The binder covers a highly charged surface of its target, a SnoaL-like domain protein. Acidic loops and a short stretch of helix lie beside tyrosine-rich strands, and a basic patch runs into the C-terminal tail.

Target sequence: MTDRNTTEAAARRWVAAYENAWKTNEPDDIRALFTDDAAYFTQPWGEPWAGADAIVAGWLDARDEPGTYEFEWEIAGVDGHRVFVDARTDYAASGEEQPDGRTYRNLWVIDLDEDGRARAFTEWYMKQPRG

Starting minibinder, 94 residues: LEELAERLKEEIFEELREPLEELKRAVERGGVHQERAYKSIRKLAKEAYKRRMGDKYEASELVKEVFRFVNEVVDYIFGLDRSPELYELMSSLR

Co-folded model of the target and the binder:
């Protein structure tokens, strides 16, 4: 009972820290989100970025510039230490070489450890169709 | 202007063929985030565009049309927004 409330509070802190790392792209901010042996699945299929070093490297390679996206989220559920985040990510049009924006709906699945770091993180997402 | 845009799309596609084939295979294995693919392909397309247009690269409507095409190619590889007009072209990727 108290574990659910504690896990939700930890989840909210984790997502806020993720949003901060997304803005800063600082290796230490990114590393702080994950356990040393964490797995980051950028989508539900395929091989994860395995371990904190790989996660930092993959994140920086794929980084977004601050101010080019907007992120809205809410905790959709908690099951033990597993957290589900219902979210939306909007990427703005950016110059003539990126003439149109894109929108994604996201479901984040986060497995938190007892210290509030993710030992696993999976991004489920779907791009909004153009029409 | 339409004729130039179509020529550029064809030439840029052919220059990017190998990277696009690599992307297609990676997507089939399930290992690529879609936003990363856009960024990666856009970088290569920008270089290809600049090589061809040089001083003319700032014609904004031409740039927009070419880069919409590039985005459509990436979309096709990911399967969500497959433009029927691209079927023959995209079928040529190994």
């Amino acid at each position: 009972m108290t574990d659910r409330n504690t896990t939700e509070a930890a989840a909210r802190r984790w997502v806020a820290a993720y949003e901060n790392a997304w803005k800063t792209n600082e290796p230490d901010d990114i590393r702080a989100l994950f356990t040393d042996d964490a797995a980051y699945f950028t989508q539900p299929w395929g091989e994860p970025w395995a371990g904190a070093d790989a996660i930092v490297a993959g994140w920086l390679d794929a980084r977004d510039e601050p101010g080019t996206y907007e992120f809205e989220w809410e905790i959709a559920g908690v099951d033990g230490h597993r957290v589900f985040v219902d979210a939306r990510t909007d990427y703005a049009a950016s110059g003539e070489e990126q003439p149109d924006g894109r929108t994604y709906r996201n479901l984040w699945v986060i497995d938190l450890d007892e210290d509030g770091r993710a030992r696993a993180f999976t991004e489920w997402y779907m791009k909004q169709p153009r029409g | 202007l339409e004729e130039l845009a179509e020529r550029l799309k064809e030439e840029i596609f052919e220059e990017l063929r190998e990277p696009l084939e690599e992307l297609k295979r990676a997507v089939e294995r399930g290992g690529v985030h879609q936003e990363r693919a856009y960024k990666s392909i856009r970088k290569l397309a920008k270089e290809a565009y600049k090589r061809r247009m040089g001083d003319k690269y700032e014609a904004s409507e031409l740039v927009k049309e070419v880069f919409r095409f590039v985005n459509e190619v990436v979309d096709y590889i990911f399967g969500l927004d497959r433009s029927p007009e691209l079927y023959e072209l995209m079928s040529s990727l190994r």

The structures and binding effects described here are computed estimates that would need confirming by experiment. Each step mutates the binder, starting from the best design so far, and is judged against that design. Its mutations are dropped unless we say they stay.

Are E35K, R36Y and F78L expected to increase the binder's affinity for the target?

Prediction: Yes, a large increase is expected, and all three stay. In the binder's second helix, Glu35 pairs with target Arg102, whereas Lys35 turns to target Asp64 and the Ala62 backbone. Tyr36 replaces a salt bridge to target Asp61 with packing and a hydrogen bond. Position 78 makes no steady contact either way, so the first two mutations probably matter most, though neither is isolated.

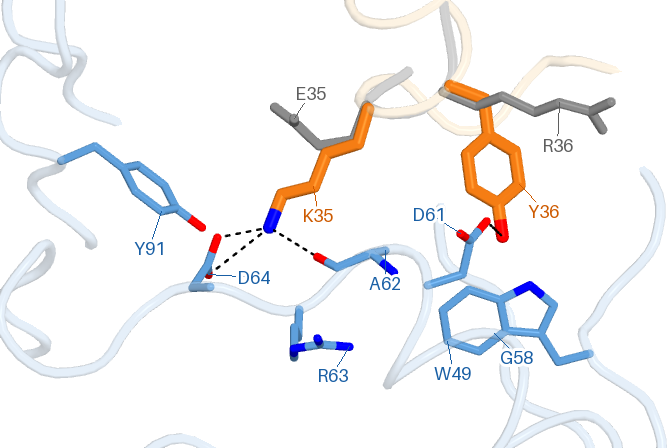
E35K and R36Y near target Asp61, Ala62 and Asp64, with old side chains gray, new ones orange and target residues blue. These views use one predicted model apiece and draw its polar contacts as dashes; the text follows the consensus of the predictions, so the two can differ.

Would you expect S60R, K64N and D75W to help the binder engage the target?

Prediction: No, they should greatly hinder it. In the binder's third helix, positions 60 and 64 both let go of target Glu96. Trp75 lies against target Lys127 and Arg130 but cannot form aspartate's salt bridges to Arg102 and Arg130. Bulk seems a poor substitute for charge here.

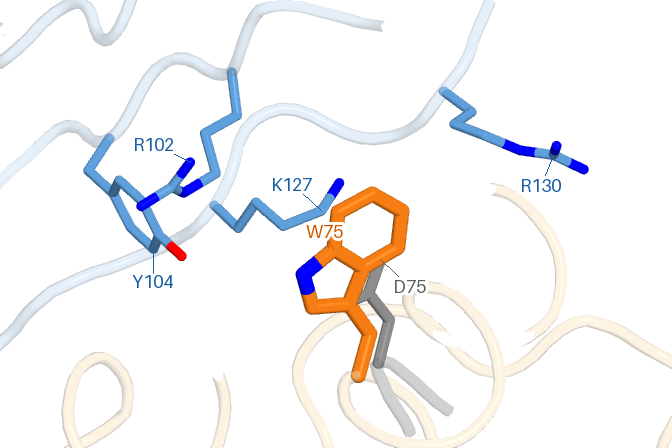
D75W beside target Arg102, Lys127 and Arg130.

Would a variant with K39Y, V63L and D81Y outcompete the best design so far?

Prediction: No, plausibly it would lose badly. No reliable bound structure emerges, so the new contacts are unknown. The mutations do remove the charges that pair binder Lys39 with target Asp61, and binder Asp81 with target Lys127 and Arg130.

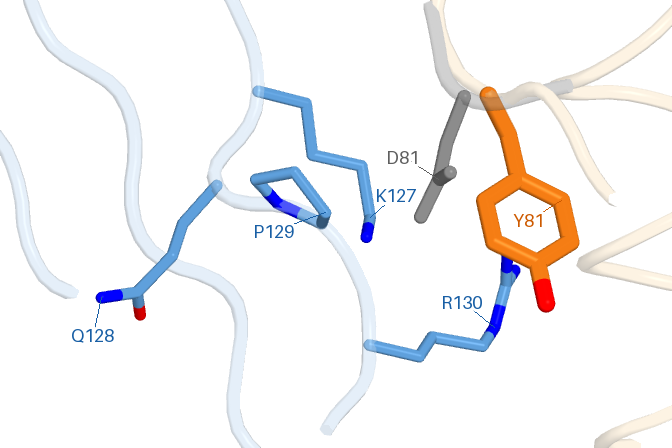
D81Y laid onto the earlier pose, near target Lys127 and Arg130.

Are R42Y, E58P and D81G expected to raise affinity?

Prediction: No; a large decrease is expected. Binder Tyr42 trades a hydrogen bond to target Gln98 for one to Glu96, which binder position 58 stops grazing. Gly81, in a binder loop, loses the salt bridges to target Lys127 and Arg130, perhaps the greatest cost.

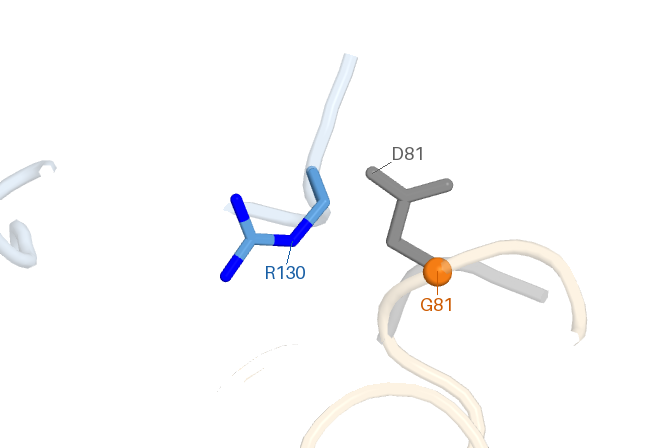
D81G beside target Arg130.

Would you expect L8V and V63A to help engagement?

Prediction: No, engagement seems unaffected. Position 8, in the binder's first helix, has no steady target contact. Binder Ala63 touches target Glu96 as valine does, suggesting that a small side chain suffices.

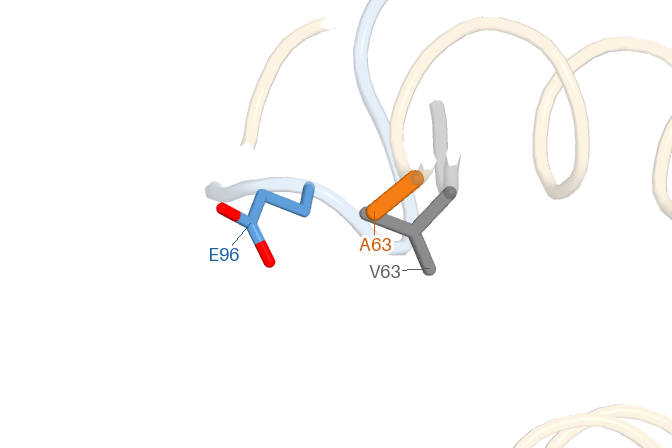
V63A beside target Glu96.

Would the E58P and E72R variant outcompete the best design so far?

Prediction: No, it would plausibly fall far behind. Binder Glu72 forms a salt bridge with target Arg130, and arginine puts like charges together instead. Binder Asp81 also loses several contacts with the target's tail, while Pro58 gives up a faint one with target Glu96.

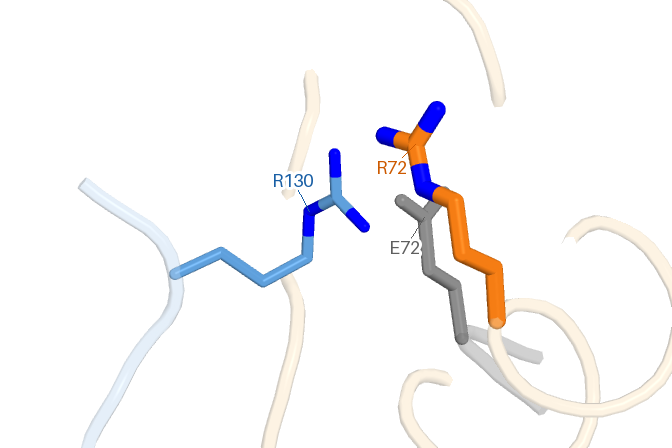
E72R beside target Arg130.

Are K35E, Y36R and E58P expected to strengthen binding?

Prediction: No; much weaker binding is expected. Binder Glu35 and Arg36 recover their original salt bridges to target Arg102 and Asp61, but position 35 leaves target Ala62 and Asp64, and binder His33 leaves target Trp49. This supports the lysine and tyrosine pair, although the loop proline may share the blame.

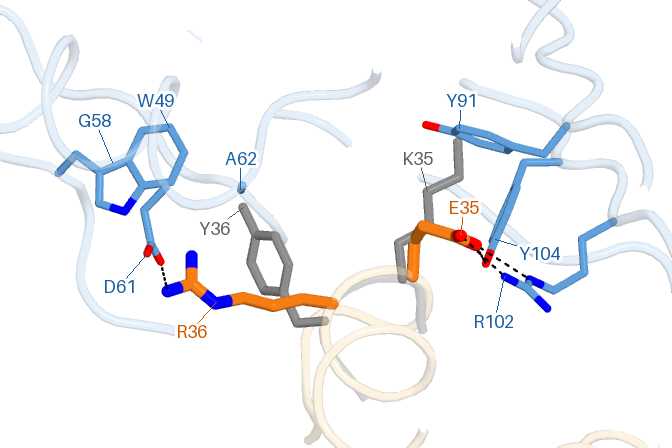
K35E and Y36R among target Asp61, Tyr91, Arg102 and Tyr104.

Would you expect E72R and L80Y to help the binder take hold?

Prediction: No, they should hinder it. Binder Arg72 again faces the positive charge of target Arg130. In the binder loop, Tyr80 exchanges packing against target Tyr125 for Met126 and adds a backbone hydrogen bond to Arg130, apparently too little to offset the repulsion.

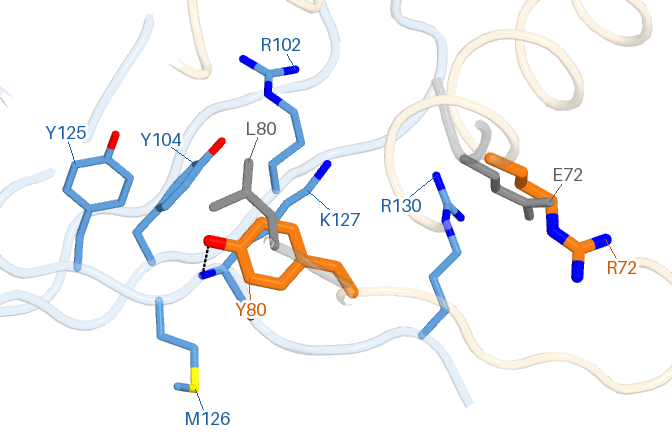
L80Y and E72R near target Met126, Lys127 and Arg130.

Would the Y38R and R42E variant win a competition with the best design so far?

Prediction: No, plausibly it would lose by a wide margin. Binder Tyr38 hydrogen-bonds to target Arg102, whereas Arg38 crowds it with a like charge. The shorter Glu42 only brushes target Gln98, losing the hydrogen bond that arginine makes.

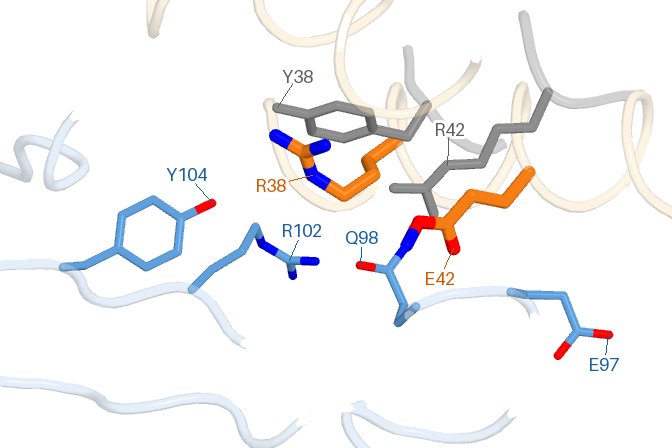
Y38R and R42E near target Gln98 and Arg102.

Are Q34I, K64L and D75Y expected to increase affinity?

Prediction: No; a steep drop is expected, and the variant cannot be placed with confidence. Binder Gln34 hydrogen-bonds to target Tyr104, Lys64 lies against target Glu96, and Asp75 bridges target Arg102 and Arg130. More hydrophobic replacements probably suit these polar partners poorly.

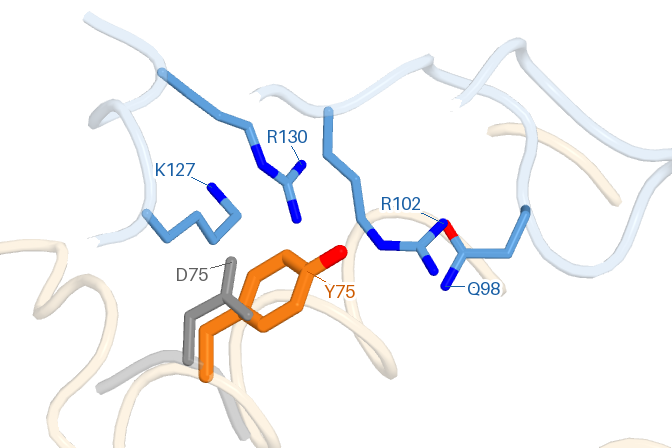
D75Y with target Arg102, Lys127 and Arg130.

Would you expect E58Q and D81A to aid engagement?

Prediction: No, they should hinder it severely. Binder position 58 loses only a glancing touch on target Glu96. Ala81 still rests against target Pro129 but forfeits the salt bridges to Lys127 and Arg130, which seems the likelier cause.

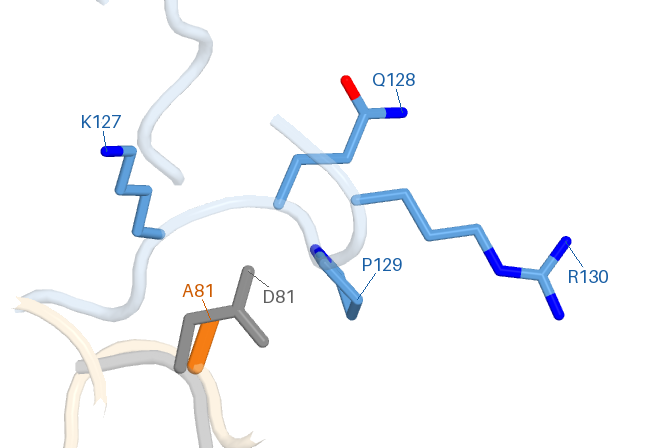
D81A near target Lys127, Pro129 and Arg130.

Would the K35Q and F67E variant outcompete the best design so far?

Prediction: No, it would plausibly lose heavily. Without a dependable bound structure, we can only infer why: binder Gln35 lacks the charge to pair with target Asp64, and Glu67 puts an acid where phenylalanine lies against the target's acidic Glu97.

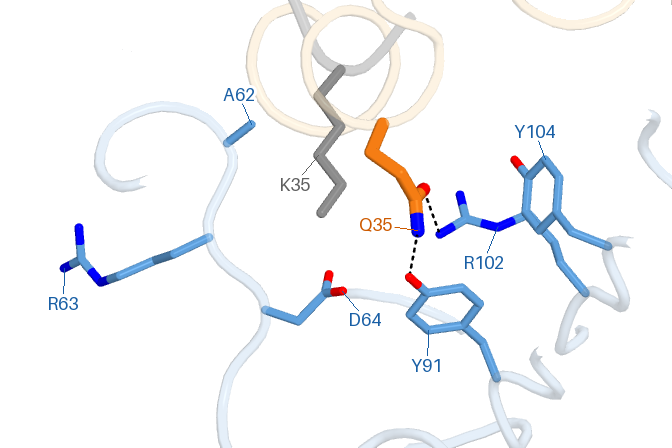
K35Q with target Ala62, Asp64 and Tyr91.

Are Y36R and K46Y expected to tighten binding?

Prediction: No; a large loss is expected. Binder Arg36 regains a salt bridge to target Asp61 but lacks tyrosine's packing, while Tyr46 gives up lysine's salt bridge to target Glu97. The pairing of binder Glu72 with target Arg130 also disappears, so the cost may be spread across the interface.

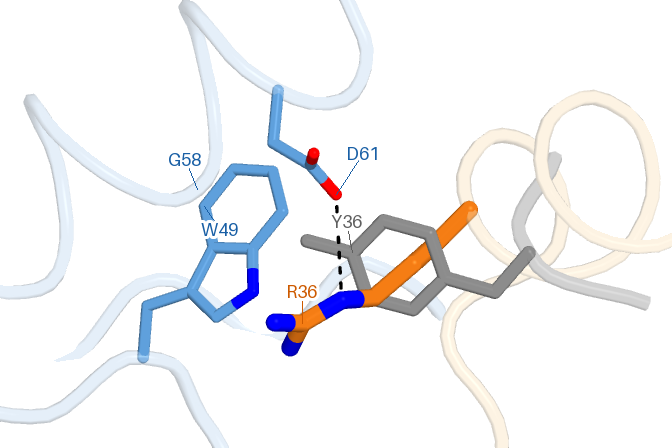
Y36R near target Trp49, Gly58 and Asp61.

Would you expect V63A and L80D to help the binder engage the target?

Prediction: Yes, they should help, and both stay. Binder Ala63 still touches target Glu96, and Asp80, like leucine, lies against target Tyr125 and Lys127. Since V63A looks neutral alongside L8V, L80D is the likelier contributor. An acid may suit this basic patch, but it forms no salt bridge, so local contacts do not fully explain the gain. Farther off, the backbone of binder Arg29 and Gly31 gains hydrogen bonds to target Glu47, and Gly31 another to Trp49, while two bonds to target Arg102 are lost.

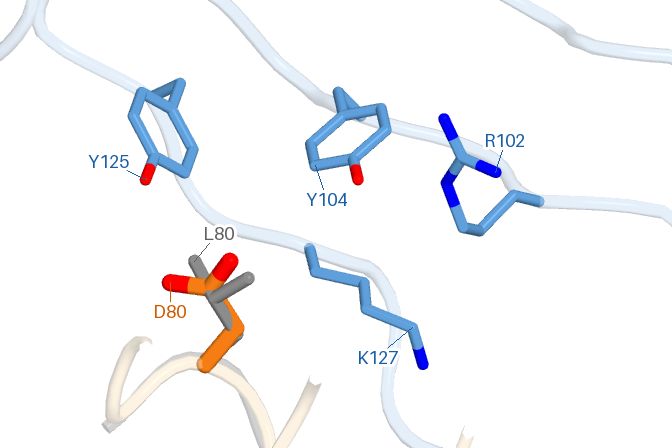
L80D near target Tyr125 and Lys127.

Would the H33S and Y36N variant outcompete the best design so far?

Prediction: No, plausibly it would trail far behind. The binder's loop residue His33 nestles among target Thr42, Trp49 and Ala62 and hydrogen-bonds to Glu123, whereas serine merely grazes Thr42. Binder Asn36 scarcely reaches target Asp61 and Ala62. The backbone bonds to target Glu47 and Trp49 vanish too, suggesting that the rings help seat this loop.

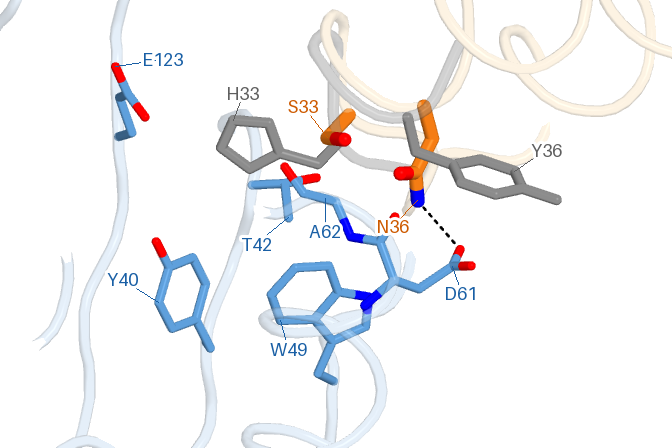
H33S and Y36N among target Thr42, Trp49, Asp61 and Glu123.

Are K35L and D81I expected to improve affinity?

Prediction: No; a sharp decrease is expected, with no trustworthy placement of the binder. Hydrocarbon side chains cannot reproduce the salt bridges from binder Lys35 to target Asp64, or from binder Asp81 to target Lys127 and Arg130, which probably explains the loss.

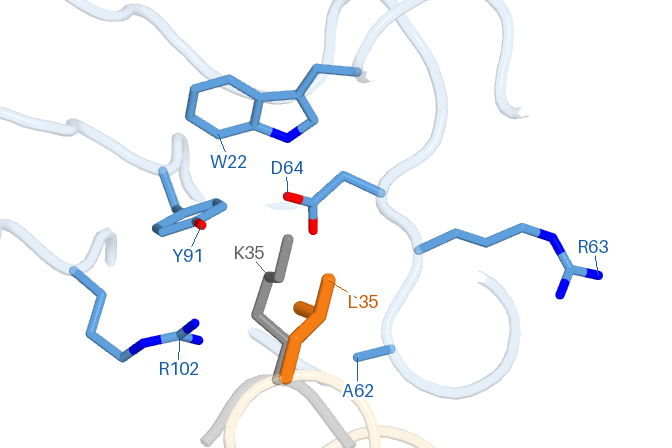
K35L laid onto the earlier pose, near target Ala62, Asp64 and Tyr91.

Would you expect R68M, E72D and D80P to help engagement?

Prediction: No, they should impair it greatly, and the bound arrangement is uncertain. Binder Met68 lacks the charge that pairs arginine with target Asp100. The shorter Asp72 may struggle to reach target Arg130, and Pro80 may distort the binder loop beside target Lys127.

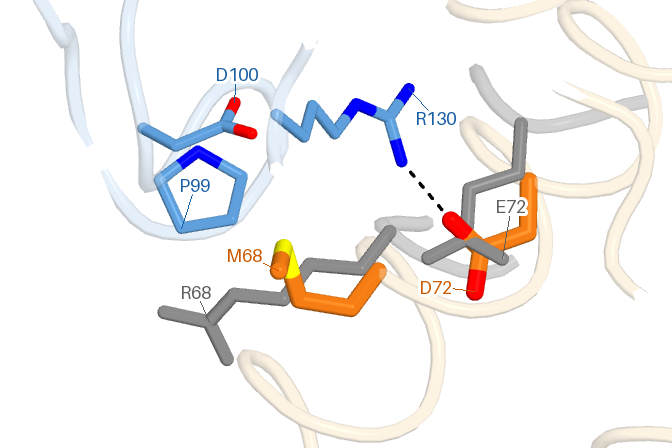
R68M and E72D with target Pro99, Asp100 and Arg130.

Would the H33N and D81S variant beat the best design so far to the target?

Prediction: No, plausibly it would lose decisively. Of histidine's partners, binder Asn33 keeps only target Thr42, and binder Ser81 makes no steady target contact. Polarity alone apparently cannot replace a ring at one site and a charge at the other.

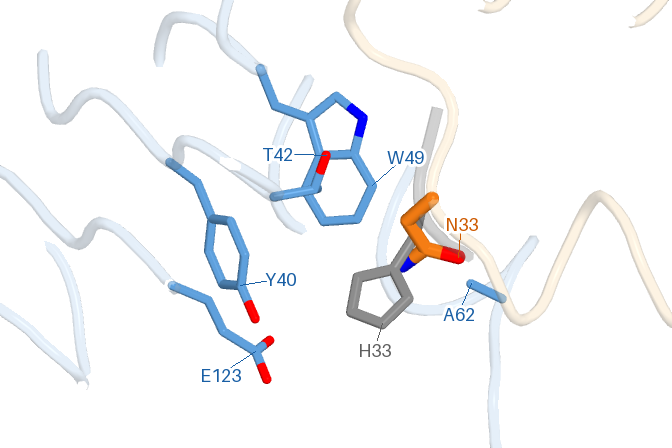
H33N among target Thr42, Trp49, Ala62 and Glu123.

The best design overall carries E35K, R36Y, V63A, F78L and L80D. It is predicted to bind far better than the starting design, with a confidently modelled interface.

Final sequence: LEELAERLKEEIFEELREPLEELKRAVERGGVHQKYAYKSIRKLAKEAYKRRMGDKYEASELAKEVFRFVNEVVDYILGDDRSPELYELMSSLR

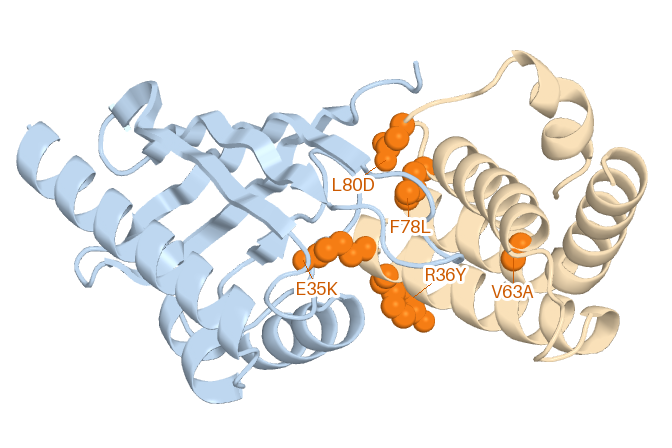
The final complex, with the target pale blue, the binder pale orange and side chains that differ from the start as orange spheres.

So what does this target want from a binder? The predictions favor matching its charges patch by patch, although mutations made in groups leave each position's share uncertain. Facing the target's basic Lys127 and Arg130, they favor binder acids: Glu72, Asp75, Asp81 and probably Asp80. Facing the acidic loops, they favor binder Lys35, Lys46 and Arg68, which pair with target Asp64, Glu97 and Asp100 respectively.

They also favor rings at binder His33, against target Trp49 and Glu123, and at binder Tyr36, against target Asp61 and Ala62. Binder Gln34 and Arg42 supply hydrogen bonds, and position 63 can be small. The changes to avoid, on these predictions, are putting positive charge at binder positions 38 or 72 beside target arginines, shrinking the rings at 33 and 36, and trading salt bridges at 35, 75 or 81 for uncharged side chains.